The target is the thiamine biosynthesis protein ThiS from Actinomycetes: MTTPTITVTLHGETTTLPACTVADIVARVTGTDNPQGVAIAVNNHVVVRSTWDQPLADGDTIEVLTAVQGG

The starting binder is an antibody Fv, with chains VH and VL: VH: EVQLVESGGGLVQPGGSLRLSCAASGFTISNALIHWVRQAPGKGLEWVASIRLDIGYISYADSVKGRFTISADTSKNTAYLQMNSLRAEDTAVYYCARSDFDEDSDGDLIFYFAYWGQGTLVTVSS VL: DIQMTQSPSSLSASVGDRVTITCRASQSIYNFLAWYQQKPGKAPKLLIYSADTLESGVPSRFSGSRSGTDFTLTISSLQPEDFATYYCQQSFSLSSPFTFGQGTKVEIK

In silico complex, binder last:
């Protein structure tokens, strides 16, 4: 059996992934299942941590913002 | 000390173009969330555009989409707002701001504009 | 888009009065709300973030609260230096992120 794929835009770059949730993208970007200091936007709307189990859809635009200050 | 200094404002005719600069010091602009916010004379604040260069995040208000372009130059530690096809309603003081963030009790990051420049005036008039 | 309805548009009060300013969001924004003070000719200054957290250096007479989609800024005892316009701001929606309320001008009698 094969997992369906979706195509999303992650930080402006088109990426093809197996069908997954917001939590899965967070783990991919941060390298941990329980990251701290992270905010996620899907289609320019913040996804609060309590709703990270929501599925990503084909064509979604995703931004992962970390708690990093310049300097 | 974190500082933001806007420049490039002035008088321009309708349909004209102008480029604003926001010079940053005390932090590295490439991993900061930078905003332009404008305020028409006697009016309230209006968010215009945001950029976080290192992750490729850019967003615009509907009122400026297609006419304004936000960008940044890491070698000069400076953000820019290119304004084309200017209209009278674009007349405003333009502020540059940097977000800071808080992590609330649920673990969510909340962004707020902790640092502001002094503003630069753009006047669009015949 | 999320609309922020701020009230009142202006008010006059005496030194020592308790002043309240309200913002209502058109939908739930959780605690993604900040309050700013702006004096004439100056850039806005952050007062409160995360709905109720006081920014460092801001006098304790300022406080914020949330009830559902209603947010309140309170000045417990108005001082002469509090003459300013106050703005709320949501940071929940990034499609029109950082929407500000229209402002409340506070005048000291």
């Amino acid at each position: 059996m094969t997992t369906p794929t979706i195509t999303v835009t992650l930080h402006g770059e088109t990426t093809t992934l197996p069908a997954c949730t917001v939590a899965d993208i967070v783990a991919r970007v941060t390298g941990t299942d329980n990251p701290q200091g992270v905010a996620i936007a899907v289609n320019n709307h913040v996804v609060v941590r309590s709703t990270w189990d929501q599925p990503l859809a084909d064509g979604d635009t995703i931004e992962v913002l970390t708690a990093v200050q310049g300097g | 000390e974190v500082q933001l200094v806007e420049s490039g404002g002035g008088l321009v005719q309708p349909g004209g173009s102008l480029r604003l600069s926001c010079a940053a010091s005390g932090f590295t602009i490439s991993n900061a969330l930078i905003h332009w916010v404008r305020q028409a004379p006697g009016k309230g604040l209006e968010w215009v555009a945001s950029i976080r260069l290192d992750i490729g995040y850019i967003s615009y208000a509907d009122s400026v989409k297609g006419r304004f372009t936000i960008s940044a130059d890491t070698s000069k530690n400076t953000a820019y707002l290119q304004m084309n096809s200017l209209r009278a309603e674009d007349t405003a003081v333009y502020y540059c701001a940097r977000s800071d963030f808080d992590e609330d009790s649920d673990g969510d990051l909340i962004f707020y504009f902790a640092y502001w420049g002094q503003g630069t005036l753009v006047t669009v008039s015949s | 888009d999320i609309q922020m309805t701020q009230s009142p548009s202006s008010l006059s009060a005496s030194v020592g009065d308790r002043v309240t300013i309200t913002c209502r969001a058109s939908q739930s924004i959780y605690n993604f709300l900040a309050w700013y003070q702006q004096k004439p000719g100056k850039a806005p200054k952050l007062l409160i973030y995360s709905a109720d957290t006081l920014e460092s250096g801001v006098p304790s007479r300022f406080s914020g609260s949330r009830s559902g989609t209603d947010f309140t800024l309170t000045i417990s005892s108005l001082q002469p230096e509090d003459f300013a316009t106050y703005y709320c701001q949501q940071s929940f929606s990034l499609s029109s992120p950082f929407t500000f309320g229209q402002g409340t001008k506070v005048e000291i009698k």

The site on the target includes strand residues V38, A39, A41 and E63 to T66, along with loop residues H11, G37, N44 to V46, V48, R49 and the tail from A67 to G71. Numbering is sequential along each chain, not by an antibody scheme. Every structure and outcome here is computed, not measured.

## Step 1: VH 107 and 111, VL 95

The starting design has no reliable pose, so its contacts are unknown. How do G to F at VH position 107, F to W at VH 111 and S to T at VL 95 alter recognition?

Result: Predicted recognition worsens. These larger side chains yield no reliable pose either, leaving no contacts to explain why.

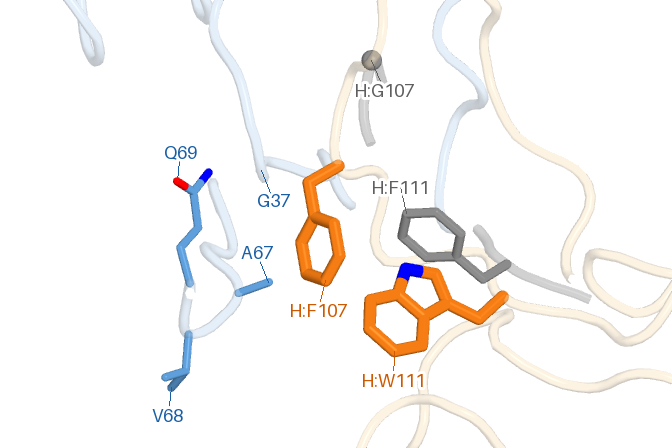
VH G107F and F111W near target G37 and A67 to Q69, with the old binder overlaid on the new pose, old side chains gray, new ones orange and target residues blue. Dashes in these pictures mark polar contacts in a single prediction; some don't hold up in repeat predictions, and the text doesn't count them.

## Step 2: VH 100 and 101, VL 30

Again without known contacts, take D to Y at VH position 100, F to M at VH 101 and Y to L at VL 30. Would swapping to this variant improve our hit?

Result: No, a predicted setback. The pose stays uncertain, as does the cause.

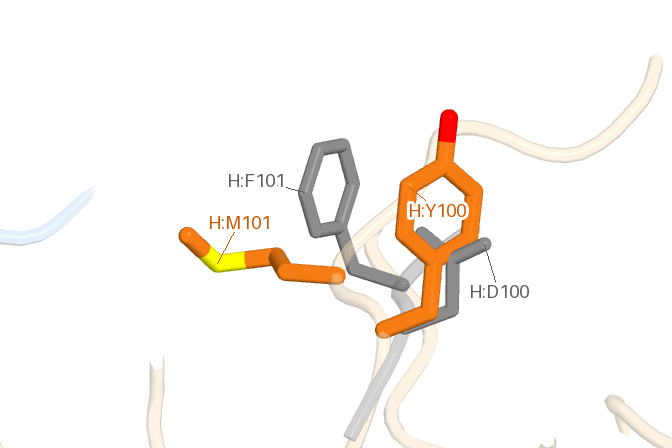
VH F101M and D100Y, with the old binder overlaid on the new pose and no target residue near enough to draw.

## Step 3: VH 55 and 102

Neither I55 nor D102 of VH has known contacts. Do I to E at position 55 and D to Y at position 102 improve binding?

Result: Yes, a predicted improvement, and this becomes the running best. A pose emerges in which VH E55 lies against target L65 and T66, hydrogen bonding to the backbone and side chain of T66. VH Y102 makes no consistent contact. Glutamate plausibly anchors the strand with bonds that isoleucine's side chain cannot make, though neither substitution is tested alone.

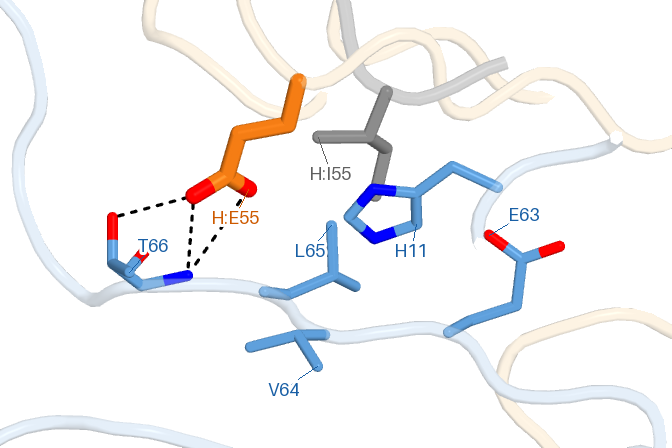
VH I55E beside target H11 and E63 to T66.

## Step 4: VH 101, VL 92

VH F101 rests on target A67, while VL F92 touches target H45 and V46 and pairs backbones with V46. Would F to V at VH position 101, with F to L at VL 92, be preferred?

Result: Yes, it is predicted to bind better, and both carry forward. VH V101 keeps target A67, VL L92 keeps its V46 contacts, and VL S93 picks up H45. Smaller hydrophobic groups may let the loops settle more comfortably.

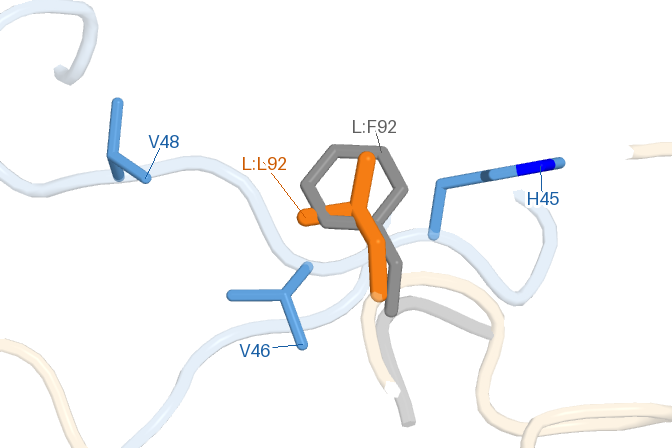
VL F92L beside target H45, V46 and V48.

## Step 5: VH 55, VL 92

VH E55 bonds to target T66, and VL L92 to V46. With E to Y at VH position 55 and L to R at VL 92, would binding suffer?

Result: Yes, modelled binding suffers. VL R92 adds a bond to the target V46 backbone, but VH Y55 loses the bond to the T66 backbone and VL S93 leaves H45. The losses may outweigh the gain.

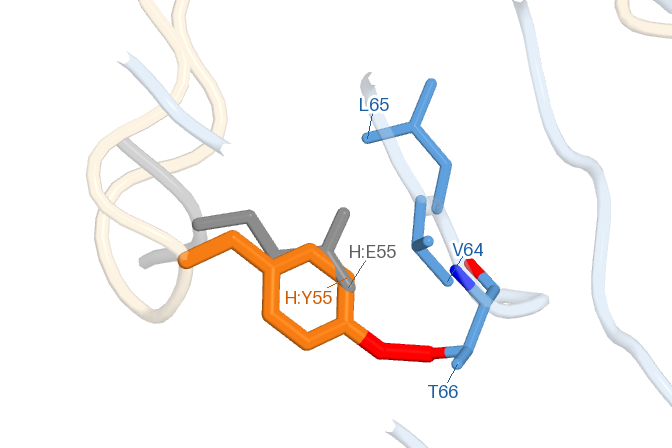
VH E55Y beside target V64, L65 and T66.

## Step 6: VH 107 and 108

VH G107 bonds through its backbone to target R49, and VH D108 touches V48 and R49, bonding to the R49 backbone. How do G to S at position 107 and D to E at position 108 alter recognition?

Result: Predicted recognition worsens. The old contacts persist, and VH S107 adds packing against target R49 and a bond to Q36, so contacts do not explain the decline.

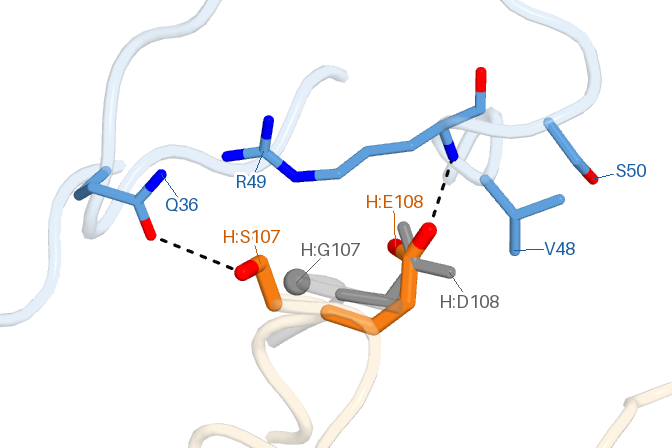
VH D108E and G107S beside target Q36, V48, R49 and S50.

## Step 7: VH 31 and 98

VH N31 bonds to the backbone of target G70, and VH R98 grazes Q69 and G70. Would N to L at position 31 and R to T at position 98 improve our hit?

Result: No, the predicted change is lateral, and the running best stays. VH L31 only brushes target V68 and Q69, and VH T98 has no lasting contact. The bonds to G70 seem dispensable here.

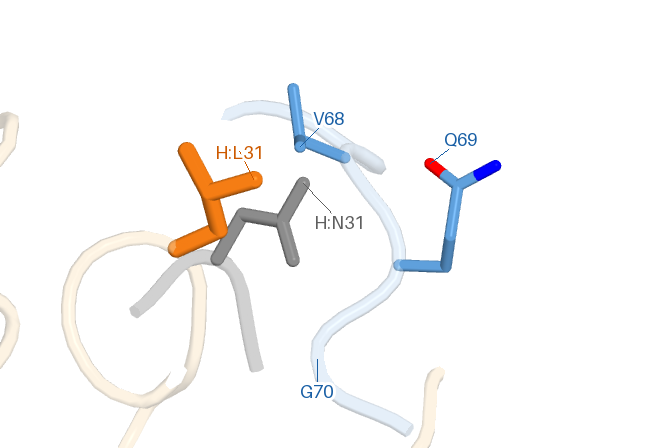
VH N31L beside target V68, Q69 and G70.

## Step 8: VH 103, VL 95

VH E103 skims target Q36 and G37, while VL S95 touches and bonds to N44. Do E to Y at VH position 103 and S to H at VL 95 improve binding?

Result: No, a large predicted regression, with no reliable pose left. Either new ring might fit poorly, but the cause is unresolved.

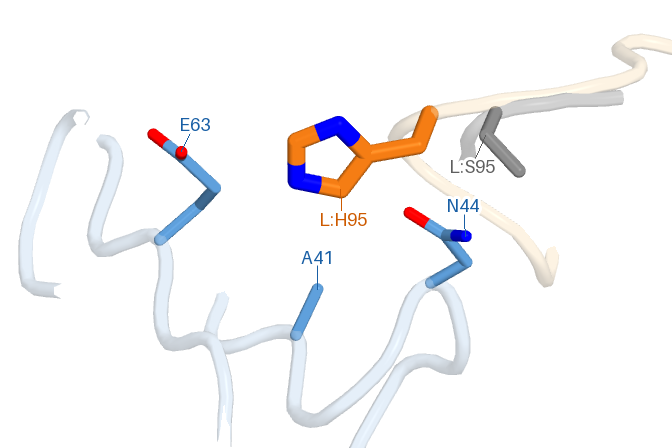
VL S95H with target A41, N44 and E63.

## Step 9: VH 33, 55 and 101

In VH, L33 grazes target Q69, E55 bonds to T66 and V101 rests on A67. Would L to I at position 33, E to D at position 55 and V to E at position 101 be preferred?

Result: No, the running best is predicted to bind far better, and the variant's pose is uncertain. Aspartate may be too short to reach target T66, or a charge may be unwelcome against A67.

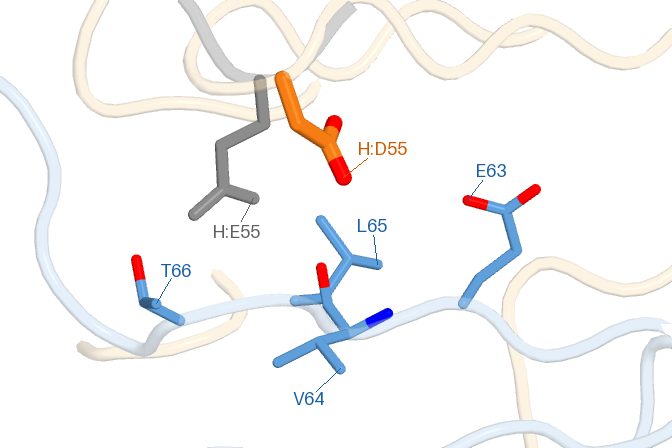
VH E55D with target E63 to T66, the variant overlaid on the earlier design's pose.

## Step 10: VH 107, VL 93

VH G107 bonds to target R49, and VL S93 touches H45. With G to A at VH position 107 and S to A at VL 93, would binding suffer?

Result: No, predicted binding holds steady, and neither is kept. Both contacts survive, and VH A107 also leans on target R49. Neither apparently depends on the original side chain.

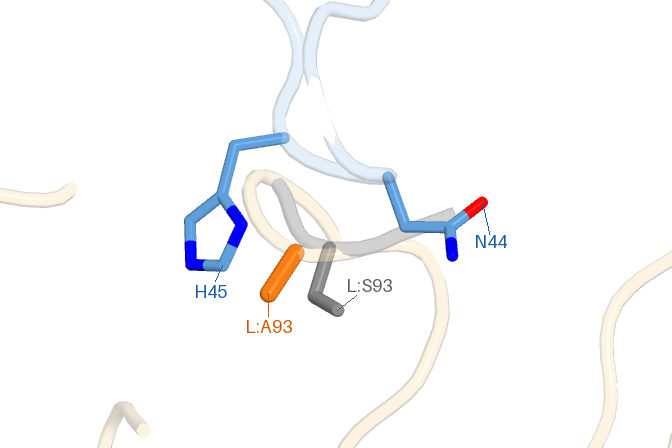
VL S93A beside target N44 and H45.

## Step 11: VH 26, VL 95

VH G26 brushes target G71, and VL S95 bonds to N44. How do G to S at VH position 26 and S to K at VL 95 alter recognition?

Result: Predicted recognition is essentially unchanged, so the running best stays. VH S26 has no consistent contact, and VL K95 touches target N44 without bonding. That bond seems optional, and a long, flexible side chain tolerable.

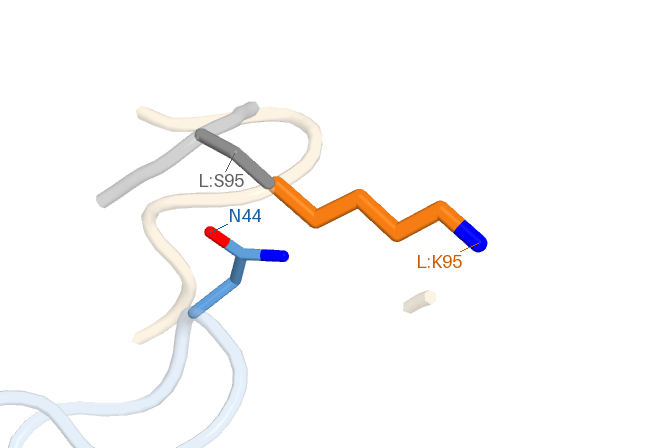
VL S95K beside target N44.

## Step 12: VH 52, 108 and 109

In VH, R52 bonds to target T66 and V68, D108 meets V48 and R49, and L109 covers G37 to A39 and A67. Would R to Q at position 52, D to N at position 108 and L to S at position 109 improve our hit?

Result: Yes, a predicted improvement, and all three carry forward. VH Q52 and N108 keep bonds to the target backbone at T66 and R49 respectively, and VH S109 adds one at V38. VH R98 and D100 gain packing against the target's tail, while VL I2 and L94 lose H45 and V46 respectively. Neutral polar groups plausibly suit this exposed backbone, but the credit cannot be divided.

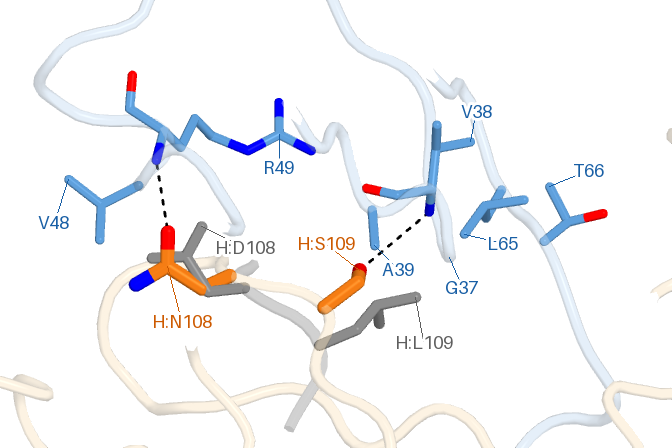
VH L109S and D108N beside target G37 to A39, V48, R49, L65 and T66.

## Step 13: VH 55, 101 and 111

In VH, E55 bonds to target T66, V101 pairs backbones with V68 and G70, and F111 covers A39, L65 and A67. Do E to T at position 55, V to F at position 101 and F to L at position 111 improve binding?

Result: No, a large predicted regression. VH T55 bonds to target H11 and V64 instead, and VH L111 only grazes L65. VH F101 moves onto target A39 and L65 to A67, giving up its backbone pairing. The binder seems to have slipped off its anchors.

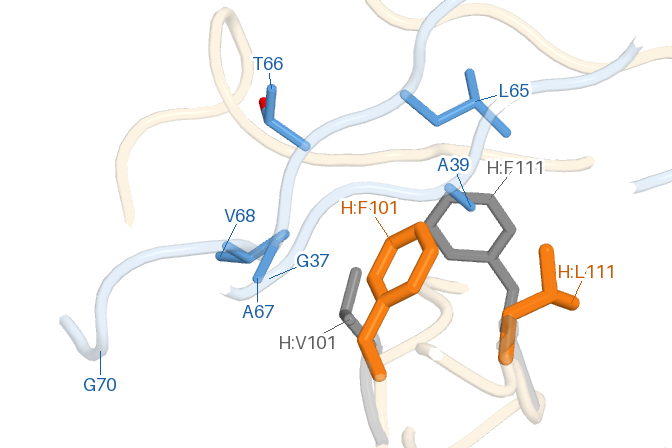
VH V101F and F111L with target G37, A39, L65 to V68 and G70.

## Step 14: VH 99 and 111

VH S99 skims target A67, and VH F111 covers A39, L65 and A67. Would S to A at position 99 with F to L at position 111 be preferred?

Result: Yes, it is predicted to bind better, and becomes the running best. VH A99 still skims target A67, and VH L111 keeps only A39. VH I110 and VL L94 gain target V46, while VH E103 and S109 lose some contact around G37 and V38. Less bulk may let the binder settle toward V46. Leucine at 111 is therefore unlikely to explain step 13 by itself.

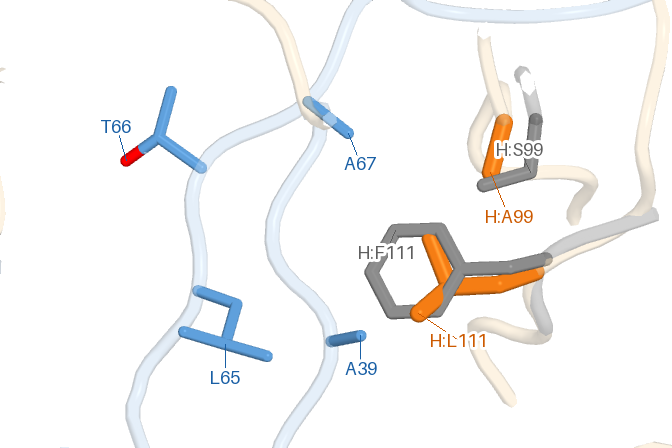
VH F111L and S99A beside target A39 and L65 to A67.

## Step 15: VH 33 and 55

VH L33 lightly touches target L65 to A67, and VH E55 bonds to T66. With L to H at position 33 and E to R at position 55, would binding suffer?

Result: Yes, modelled binding suffers. VH H33 meets target L65, but VH R55 makes only glancing contacts, and VH L111 and VL L94 lose A39 and V46 respectively. Arginine cannot accept hydrogen bonds as glutamate does, and a new bond from VH Q52 to target T66 apparently fails to compensate.

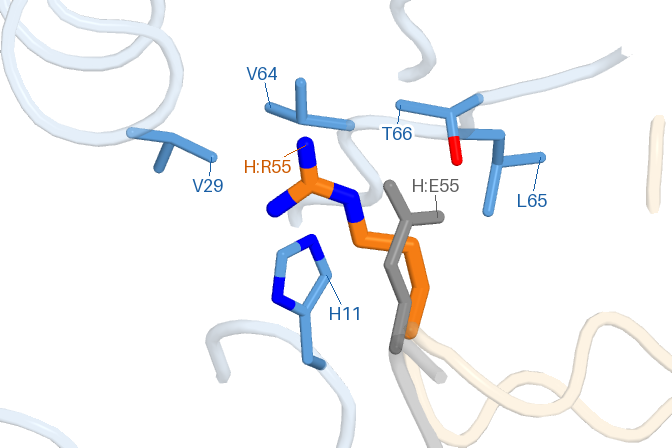
VH E55R with target H11, V29 and V64 to T66.

## Step 16: VH 100 and 108

VH D100 lies against target V68 and G70, while VH N108 touches V48 and bonds to the R49 backbone. How do D to E at position 100 and N to T at position 108 alter recognition?

Result: Predicted recognition worsens sharply. Both positions keep their contacts, VH I110 loses target V46, and VL S95 gains packing against N44. These modest shifts do not explain so large a drop.

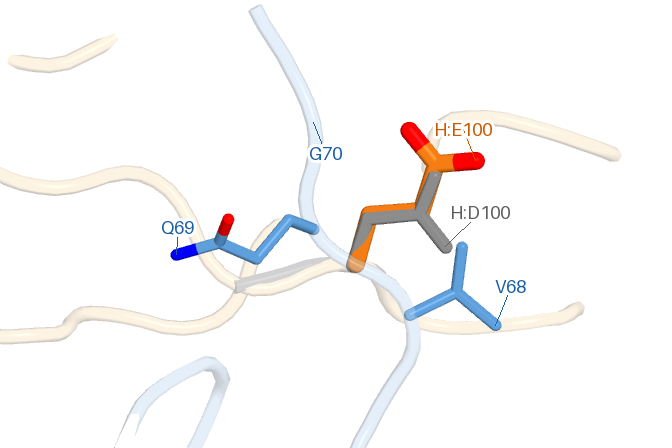
VH D100E beside target V68, Q69 and G70.

## Step 17: VH 102, VL 30 and 94

VH Y102 covers target G70 and G71, and VL Y30 touches V48. VL L94 sits on target A41 and V46 and pairs backbones with N44. Would Y to L at VH position 102, Y to F at VL 30 and L to W at VL 94 improve our hit?

Result: No, a major predicted setback. VH L102 keeps only target G70, and VL F30 moves to H45. VL W94 spreads across target A39 to A41, E63 and L65, losing the N44 pairing. VH N108 and S109 also lose their bonds to the target backbone, suggesting that the large ring displaces the binder.

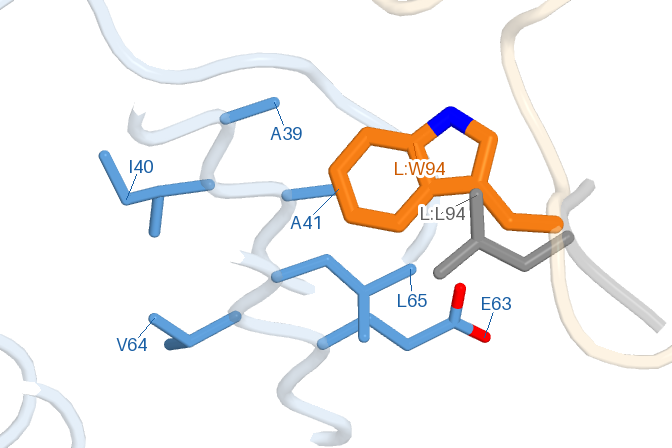
VL L94W with target A39 to A41 and E63 to L65, the old binder overlaid on the new pose.

## Step 18: VH 55, VL 94

VH E55 bonds to target T66, and VL L94 pairs with N44. Do E to L at VH position 55 and L to F at VL 94 improve binding?

Result: No, a large predicted regression. VH L55 still touches target L65 and T66 but trades the T66 bonds for a backbone bond to H11. VL F94, like tryptophan, touches more of the target yet loses the N44 pairing. Extra hydrophobic contact seems a poor exchange for these bonds.

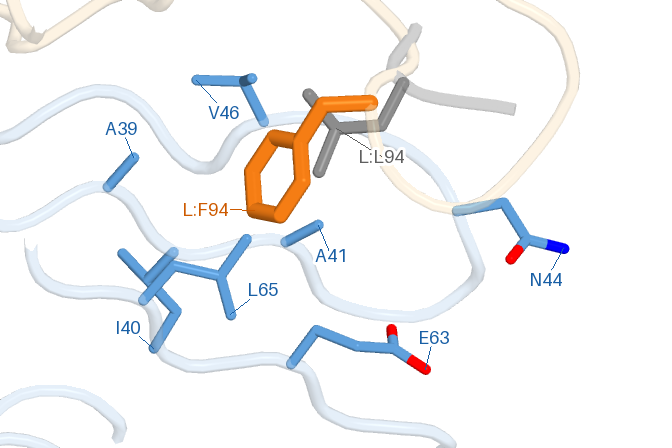
VL L94F with target A39 to A41, N44, V46, E63 and L65.

## What the target asks for

The overall best, from step 14, has a confidently modelled interface and is predicted to bind far better than the start: VH: EVQLVESGGGLVQPGGSLRLSCAASGFTISNALIHWVRQAPGKGLEWVASIQLDEGYISYADSVKGRFTISADTSKNTAYLQMNSLRAEDTAVYYCARADVYEDSDGNSILYFAYWGQGTLVTVSS VL: DIQMTQSPSSLSASVGDRVTITCRASQSIYNFLAWYQQKPGKAPKLLIYSADTLESGVPSRFSGSRSGTDFTLTISSLQPEDFATYYCQQSLSLSSPFTFGQGTKVEIK

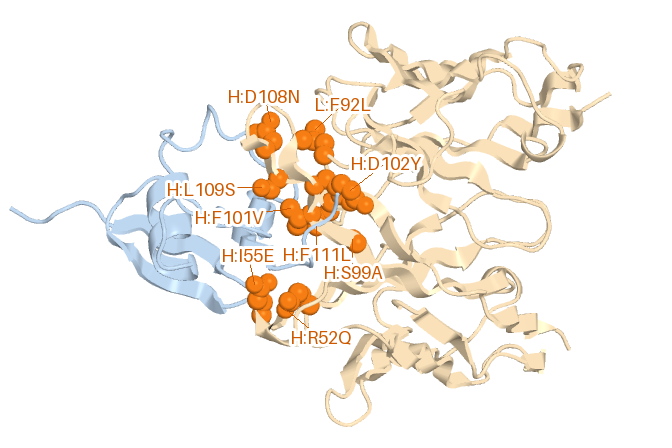
The final complex, with the target pale blue, the binder pale orange and side chains that differ from the start as orange spheres.

The predictions favor a binder that hydrogen bonds to the target's exposed backbone. They favor glutamate at VH 55 for target T66, and neutral polar side chains at VH 52, 108 and 109 (Q, N and S) for T66, R49 and V38. Backbone pairing joins VH V101 to target V68 and G70, VL L92 to V46, and VL L94 to N44.

For packing, they favor moderate aliphatic groups at those last three binder positions and at VH 111, which meets target A39, with VH I110 against V46. Aromatics sit alongside: VH Y57 on target E63 and L65, VH Y102 on G70 and G71, and VL Y30 and F32 on V48.

They disfavor replacing VH E55, putting rings at VL 94 or VH 101, and combining glutamate at VH 100 with threonine at 108. Substitutions always come in groups, so each single-position preference is an inference. Throughout, touching more of the target is no guarantee of better predicted binding.